# Editing a nanobody against an Aneurinibacillus migulanus response regulator

The target is a response regulator transcription factor from Aneurinibacillus migulanus, possibly a single domain of it.

Target sequence: MSMYFNFSQYTVKYRSKILSLYPKEFILLHFLYLHQGQSFSREQLLDHVWKMESPSARTVDDYIYRLRKKFEK

Starting nanobody (VHH), numbered sequentially along the chain: QVQLQESGGGVVGPGGSLRLACAFSGRTSGIILLAWFRQTPGEERDFVAAIYEKTGMASYGDFVEGRFTITRDNAKNTVNLQMNFLKPEDTADYYCAALLDLGADSVRYYWGQGTQVTVSS

Folding the sequences together gives this model.
Amino acid sequence: MSMYFNFSQYTVKYRSKILSLYPKEFILLHFLYLHQGQSFSREQLLDHVWKMESPSARTVDDYIYRLRKKFEK
Amino acid sequence: QVQLQESGGGVVGPGGSLRLACAFSGRTSGIILLAWFRQTPGEERDFVAAIYEKTGMASYGDFVEGRFTITRDNAKNTVNLQMNFLKPEDTADYYCAALLDLGADSVRYYWGQGTQVTVSS
């Protein structure tokens, strides 16, 4: 099942639904989509999605949780 | 702000090759990744490839199918796209882009002006 990313609006089309994402959610999701089937640690995700040393690993967990909830609808 | 300038576009026959270059300058300290996108008239921009600043990892859009290679030249402050085995479907304006971390969990893509690639028989 494919996702279609709109980089102007930060929206994703999946299963005939269009989801609006916050910018960091969009970037995280796109990274994970491009690398389907690979596992990444929190540190690896911070390295590819955040430039700054992460303010907390909890931030990554929050973004992952929010993405999962949006896609379970 | 970051400044981006593309070059290397042109006309080539099917199966041919082109090498695009993007010079970047200005405020570069917040760059997460450098990328190439493409766009045909009336369509949204499609992701082509990215190279991540911190790790050097490269990512490619599905349609690339191993035909393109993104590289970064740190000495010249350029990001390049080697395009091989070009098809008519690859005809588009190709845009260099930089994704910058603006702080406070804010990020933004900055775009160059584009360079036209035309693949015609």

Every structure and binding verdict here is a prediction from a modelled interface, not a measurement.

## Round 1: G30->S/Y52->F

Following G30->S/Y52->F, the nanobody is predicted to bind more weakly. In the starting design, CDR1 residue G30 only grazes target K51, while Y52 in CDR2 rests against target F31 and H48. Phenylalanine keeps the ring but drops the hydroxyl, which may matter here. The variant cannot be placed reliably on the target, so its contacts are unknown, and neither edit is kept.

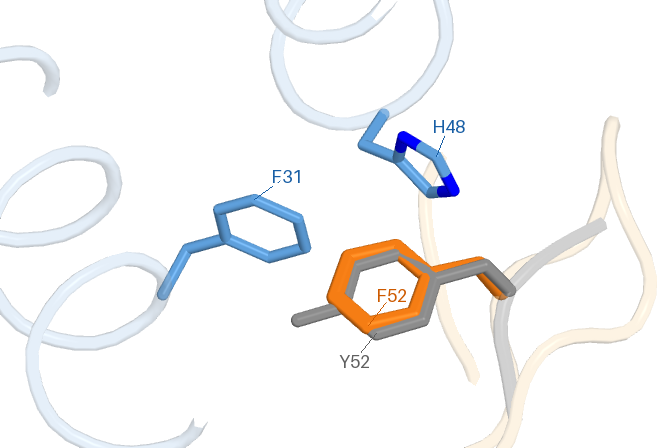
Y52->F beside target F31 and H48, with the old side chain gray, the new one orange and target residues blue. Throughout, dashed lines are the polar contacts of just the one model drawn; the text follows the consensus of the predictions, so the two can differ.

## Round 2: Y52->W/S59->F/R108->N

The computed verdict on Y52->W/S59->F/R108->N is strongly detrimental. Before the edits, binder S59 in CDR2 touches target L34 and hydrogen-bonds to H35, and binder R108 in CDR3 just reaches target Y10. No dependable binding geometry emerges afterwards. Larger rings at 52 and 59 may crowd the target's helical surface, and phenylalanine cannot replace the serine's hydrogen bond. The starting design stays.

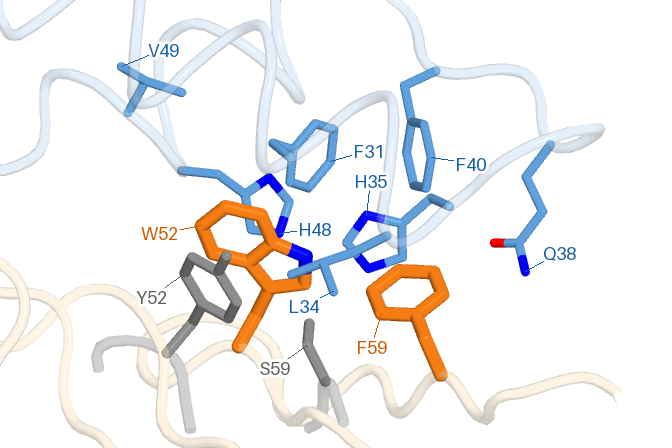
Y52->W/S59->F among target residues including F31, L34, H35 and H48.

## Round 3: Y52->F/L99->Y

Following Y52->F/L99->Y, the target is expected to be bound far worse than by the best design so far. Binder L99 in CDR3 makes a nonpolar contact with target I27. Tyrosine may be too bulky or polar there, but the Y52 hydroxyl is also removed and the variant's placement is uncertain. Both edits are dropped.

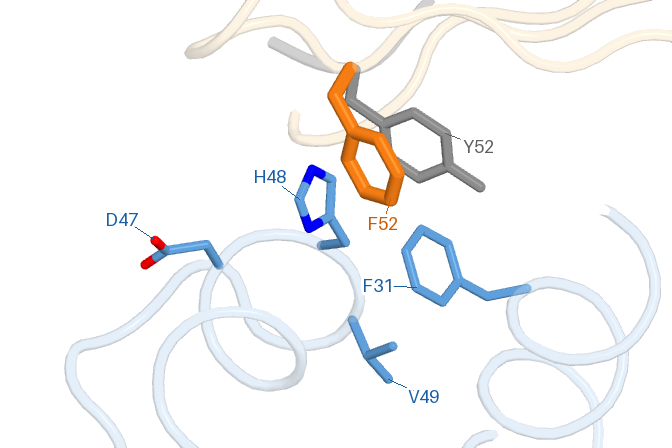
Y52->F, overlaid on the earlier design's pose, near target F31, D47, H48 and V49.

## Round 4: I31->V/V107->L

Following I31->V/V107->L, predicted binding is about as strong as before. CDR1 position 31 still brushes target K51, and leucine at CDR3 position 107 meets target P23 and K24 as valine does.

The pose shifts, however. Binder Y52 leaves target H48 to touch and hydrogen-bond with H30, and the backbone of binder R45 bonds to target S8. Framework F47 loses target H30 and L34. These gains and losses may cancel, and the edits are not carried forward.

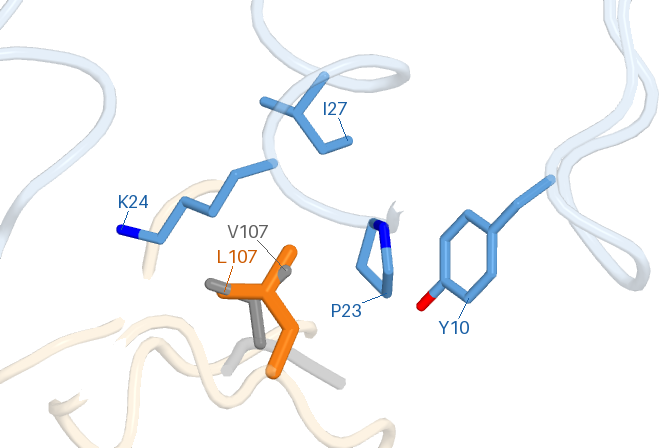
V107->L beside target Y10, P23, K24 and I27.

## Round 5: A58->L/S106->G/Y109->W

The A58->L/S106->G/Y109->W variant is computed to be strongly detrimental. Binder A58 and S106 have only marginal contacts, with target H35 and K24 respectively, whereas Y109 in CDR3 lies against target F7 and I27. Tryptophan might not fit there, and glycine might loosen the loop, but there is no trustworthy pose to check either idea. Nothing is kept.

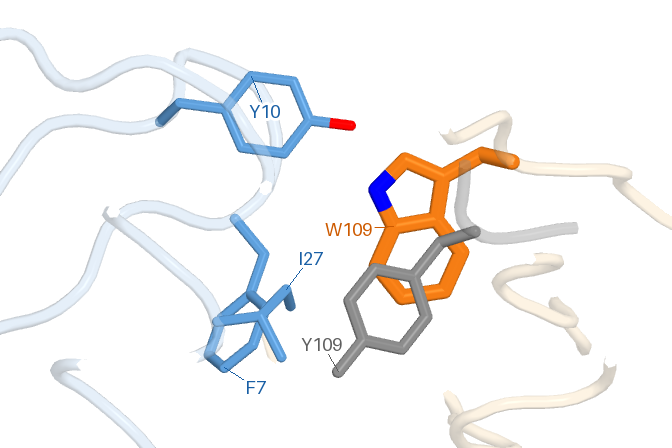
Y109->W beside target F7, Y10 and I27.

## Round 6: S29->A/S106->M

Following S29->A/S106->M, the target is expected to be bound about as well as by the best design so far. CDR1 position 29 gives up a faint contact with target K51, and methionine at CDR3 position 106 skims target K24 just as serine does. Both positions appear peripheral in this pose. The starting design remains.

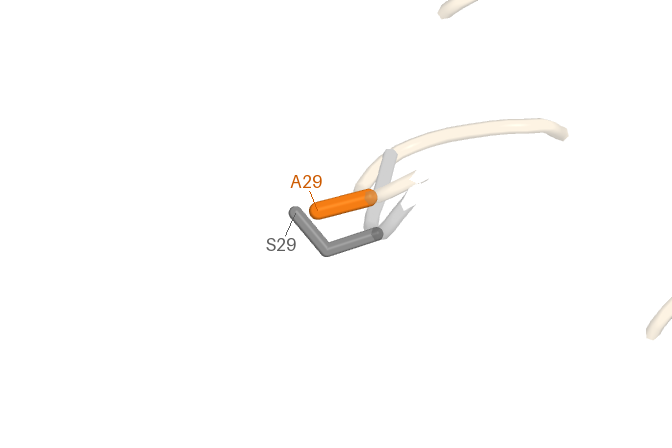
S29->A, with no target residue near enough to draw.

## Round 7: Y52->F/T55->I/D101->N

Following Y52->F/T55->I/D101->N, the nanobody is predicted to bind far more weakly. Binder T55 in CDR2 hydrogen-bonds to target H48. Binder D101 in CDR3 forms a salt bridge with target K24 and a hydrogen bond to the backbone of target K51. The edits remove two hydroxyls and a charge, so lost polar pairing is a plausible cause, though the new contacts are unresolved. All are discarded.

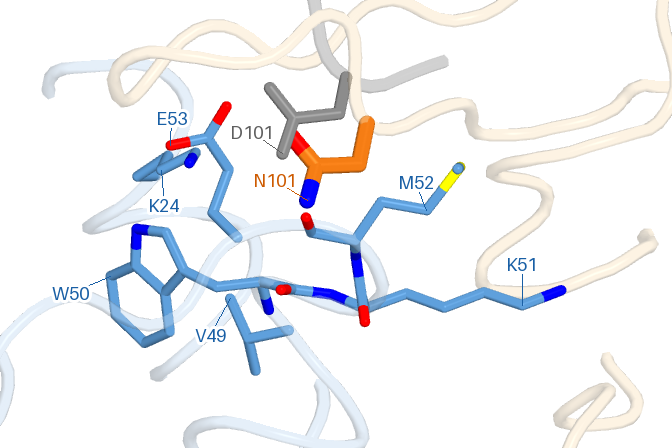
D101->N near target K24 and the stretch from V49 to E53.

## Round 8: L99->R/D105->N/S106->N

The predicted verdict on L99->R/D105->N/S106->N is detrimental. Arginine puts a charge where binder L99 meets the hydrophobic target I27. Asparagine neutralizes binder D105, a hydrogen-bond partner of target W50, while binder S106 has little contact to lose. Either change in charge could hurt, but the model settles on no clear pose. The edits are dropped.

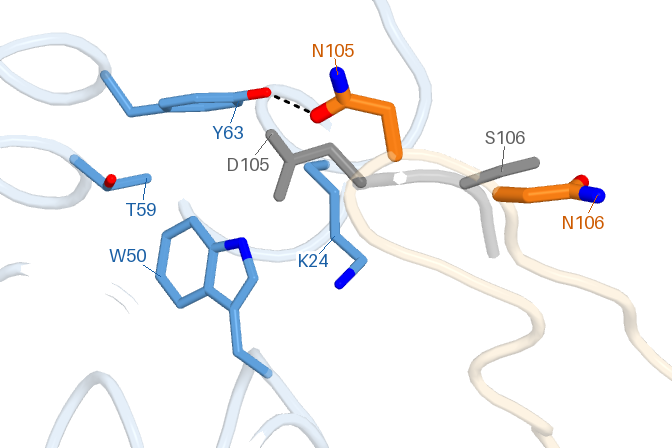
D105->N/S106->N near target K24, W50, T59 and Y63.

## Round 9: I32->N/T55->R/D105->A

Following I32->N/T55->R/D105->A, the target is expected to be bound worse than by the best design so far. I32 in CDR1 leans on target K51, and asparagine offers less nonpolar surface for that contact. The other edits remove the groups that hydrogen-bond to target H48 and W50. Any of these losses could contribute, and the variant has no reliable placement. None of the edits is kept.

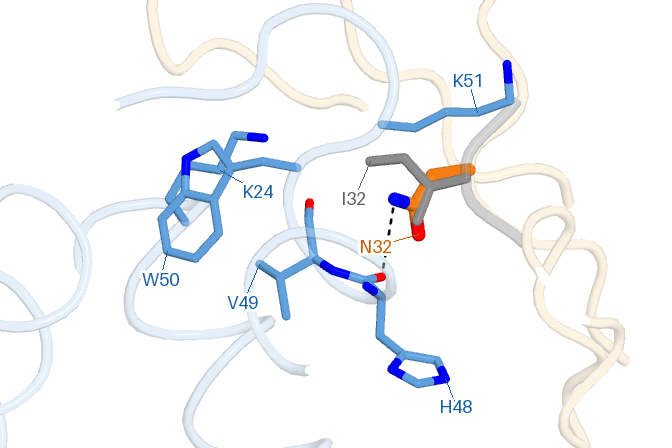
I32->N near target K24, H48, V49, W50 and K51.

## Round 10: I32->V/T55->Y/D101->Y

Following I32->V/T55->Y/D101->Y, predicted binding is far weaker. Valine shortens the side chain facing target K51, and large rings replace the small polar partners of target H48 and K24. Crowding and lost polar bonds are reasonable suspects, although the modelled complex is too uncertain to show them. The starting design stays.

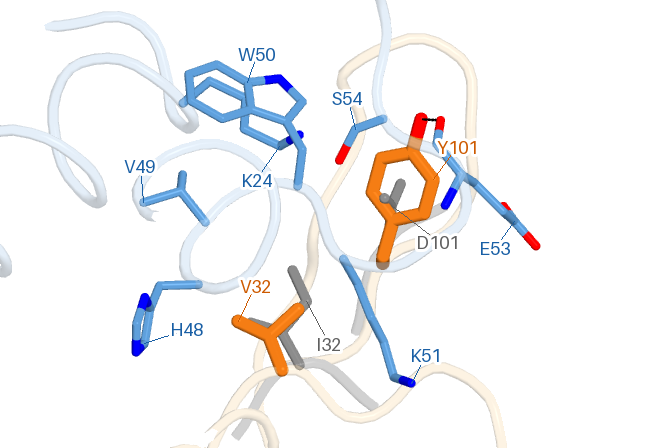
I32->V/D101->Y among target residues including K24, H48, W50 and K51.

## Round 11: G30->S/D101->S

The computed verdict on G30->S/D101->S is beneficial, and both edits are carried forward. Binder position 30 still only grazes target K51. At 101, serine trades the salt bridge with target K24 for a hydrogen bond, bonds to the backbone of target W50 instead of K51, and nestles against both residues. A small hydroxyl may fit this spot more closely than a carboxylate, though neither edit is tested alone.

The pose also shifts. Binder Y52 moves from target H48 to a hydrogen bond with H30, the binder R45 backbone gains target S8, and binder F47 loses target H30 and L34. The same exchanges bring no benefit in round 4, so they probably do not explain the gain by themselves.

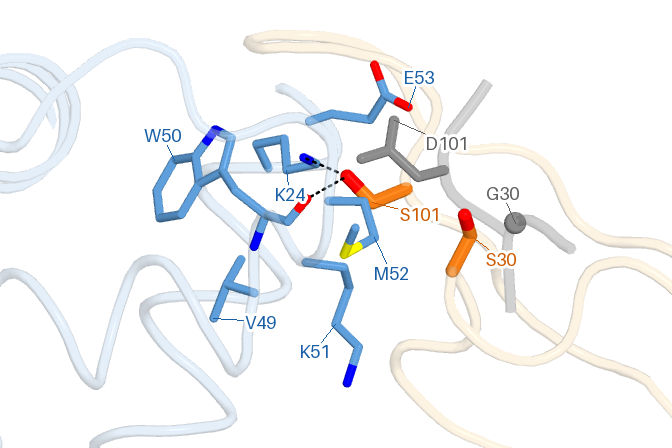
G30->S/D101->S near target K24 and the stretch from V49 to E53.

## Round 12: Y52->I/S101->R/L102->H

Following Y52->I/S101->R/L102->H, the target is expected to be bound far worse than by the best design so far. Binder Y52 now sits against target H30, F31 and L34, hydrogen-bonding to H30 and the F31 backbone. An isoleucine side chain can make neither bond. Arginine at 101 would bring bulk and positive charge near target K24 and K51, while binder L102 hardly reaches target E53. Lost bonds and repulsion may both contribute, but the variant's orientation is undetermined. The edits are discarded.

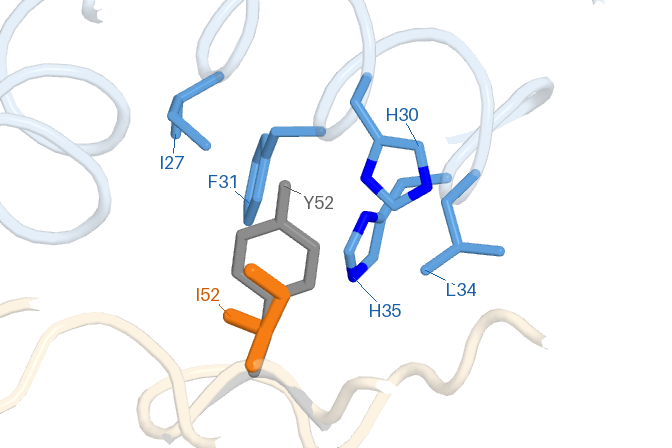
Y52->I, overlaid on the earlier design's pose, near target I27, H30, F31, L34 and H35.

## Round 13: L99->S/S106->I/Y109->F

Following L99->S/S106->I/Y109->F, the nanobody is predicted to bind more weakly. Serine at 99 keeps only a trace of leucine's contact with target I27, and binder I32 moves from target K51 to I27. Position 106 stays marginal. Binder Y109 only brushes target F7 and Y10 in the current pose, whereas phenylalanine settles against Y10. That gain may not repay the lost hydrophobic cover from L99. Nothing is kept.

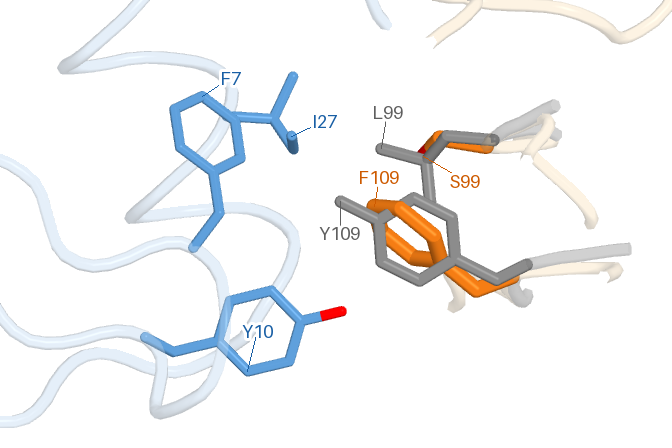
L99->S/Y109->F beside target F7, Y10 and I27.

## Round 14: K54->R/T55->F

The K54->R/T55->F variant is computed to be strongly detrimental. Arginine at CDR2 position 54 retains the salt bridge to target D47 and the contact with H48, but lies less closely against D47. Phenylalanine at 55 keeps target F31 and H35 and adds F40, yet loses threonine's hydrogen bond to H35. That bond may be worth more than added nonpolar contact, although the contacts do not fully explain so large a drop. Both edits are dropped.

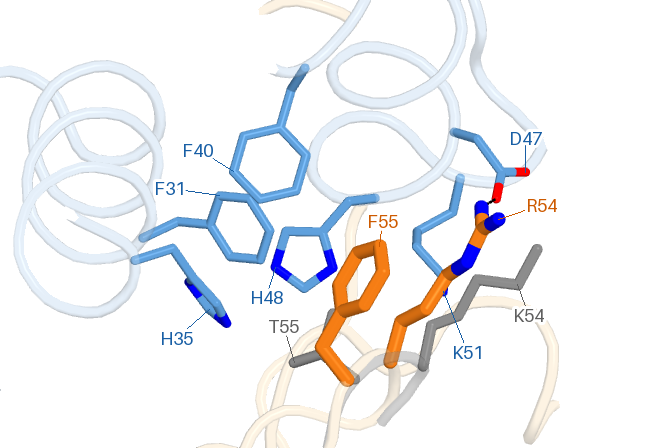
K54->R/T55->F near target F31, H35, F40, D47, H48 and K51.

## Round 15: Y52->T/A58->F

Following Y52->T/A58->F, the target is expected to be bound far worse than by the best design so far. Threonine has a hydroxyl but probably lacks the reach to bond with target H30 and F31 as tyrosine does. Phenylalanine adds bulk where binder A58 skims target L34. No credible pose is available to separate these effects, and the round 11 design stays.

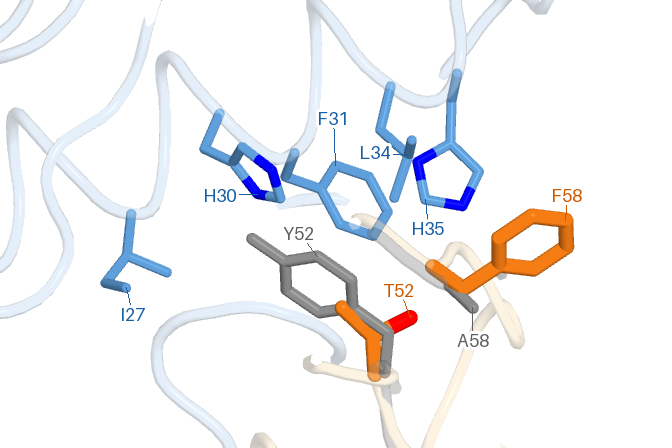
Y52->T/A58->F, overlaid on the earlier design's pose, near target I27, H30, F31, L34 and H35.

## Round 16: E53->D/S59->Q/A104->I

Following E53->D/S59->Q/A104->I, the nanobody is predicted to bind far more strongly, and all three edits are kept. Binder E53 in CDR2 has no lasting target contact, whereas the shorter aspartate forms a salt bridge with target K51. Glutamine at 59 preserves the hydrogen bond to target H30 and lies against F7 and H30 in place of L34. Isoleucine at CDR3 position 104 keeps alanine's backbone bonds to target W50 and Y63 and its contact with P55.

Elsewhere, binder S29 gains target M52, the bond from binder R45 to target S8 disappears, and binder K54 comes near the like-charged target K51. The new salt bridge and glutamine's longer reach plausibly outweigh these costs, but no single edit can be credited.

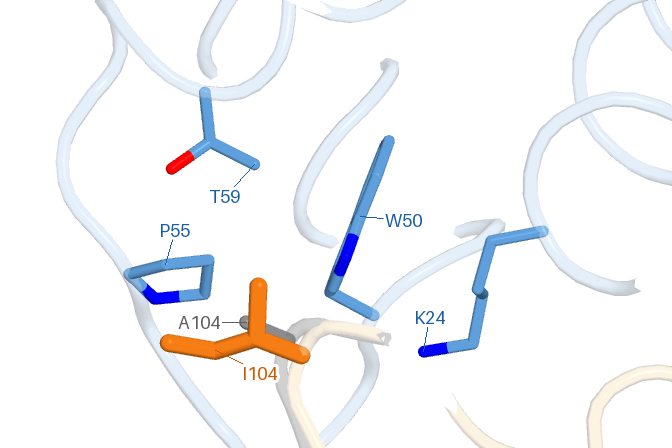
A104->I beside target K24, W50, P55 and T59.

## The final design

The best design overall carries G30->S/E53->D/S59->Q/D101->S/A104->I. It is predicted to bind far better than the start, and its interface is modelled with confidence.

Final sequence: QVQLQESGGGVVGPGGSLRLACAFSGRTSSIILLAWFRQTPGEERDFVAAIYDKTGMAQYGDFVEGRFTITRDNAKNTVNLQMNFLKPEDTADYYCAALLSLGIDSVRYYWGQGTQVTVSS

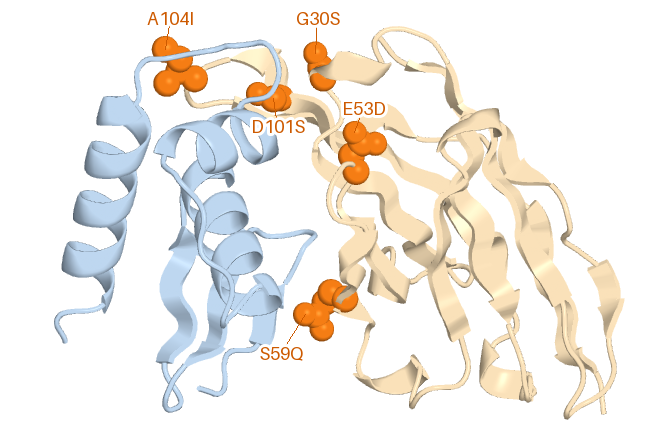
The whole final complex, with the target pale blue, the binder pale orange and side chains that differ from the start as orange spheres.

## What this target wants from a binder

Every round combines edits, so preferences at single positions are inferences.

Against the target helix bearing H30, F31, L34 and H35, the predictions favor CDR2 side chains that combine close contact with hydrogen bonding: tyrosine at 52, threonine at 55 and glutamine at 59. Binder M57 adds nonpolar contact with this helix, and framework F47 meets target F7.

Around target K24, W50 and K51, they favor a small hydroxyl at binder 101 and a short acid at binder 53. A salt bridge is not always preferred, since one improved design gives one up and the other gains one. Backbone bonds from binder I31, G103 and I104 support this region, while binder D105 bonds to target Y63 and binder R27 pairs with target E53.

The predictions also favor keeping aliphatic side chains at binder 99 against target I27, at binder 32 against target V49 and K51, and at binder 107 against target P23 and K24, where valine and leucine look comparable.

The changes to avoid are those that recur in variants with weaker predicted binding: replacing binder Y52 even with another aromatic, enlarging T55, making L99 polar or charged, removing the acid at D105, or putting a bulky residue at 101.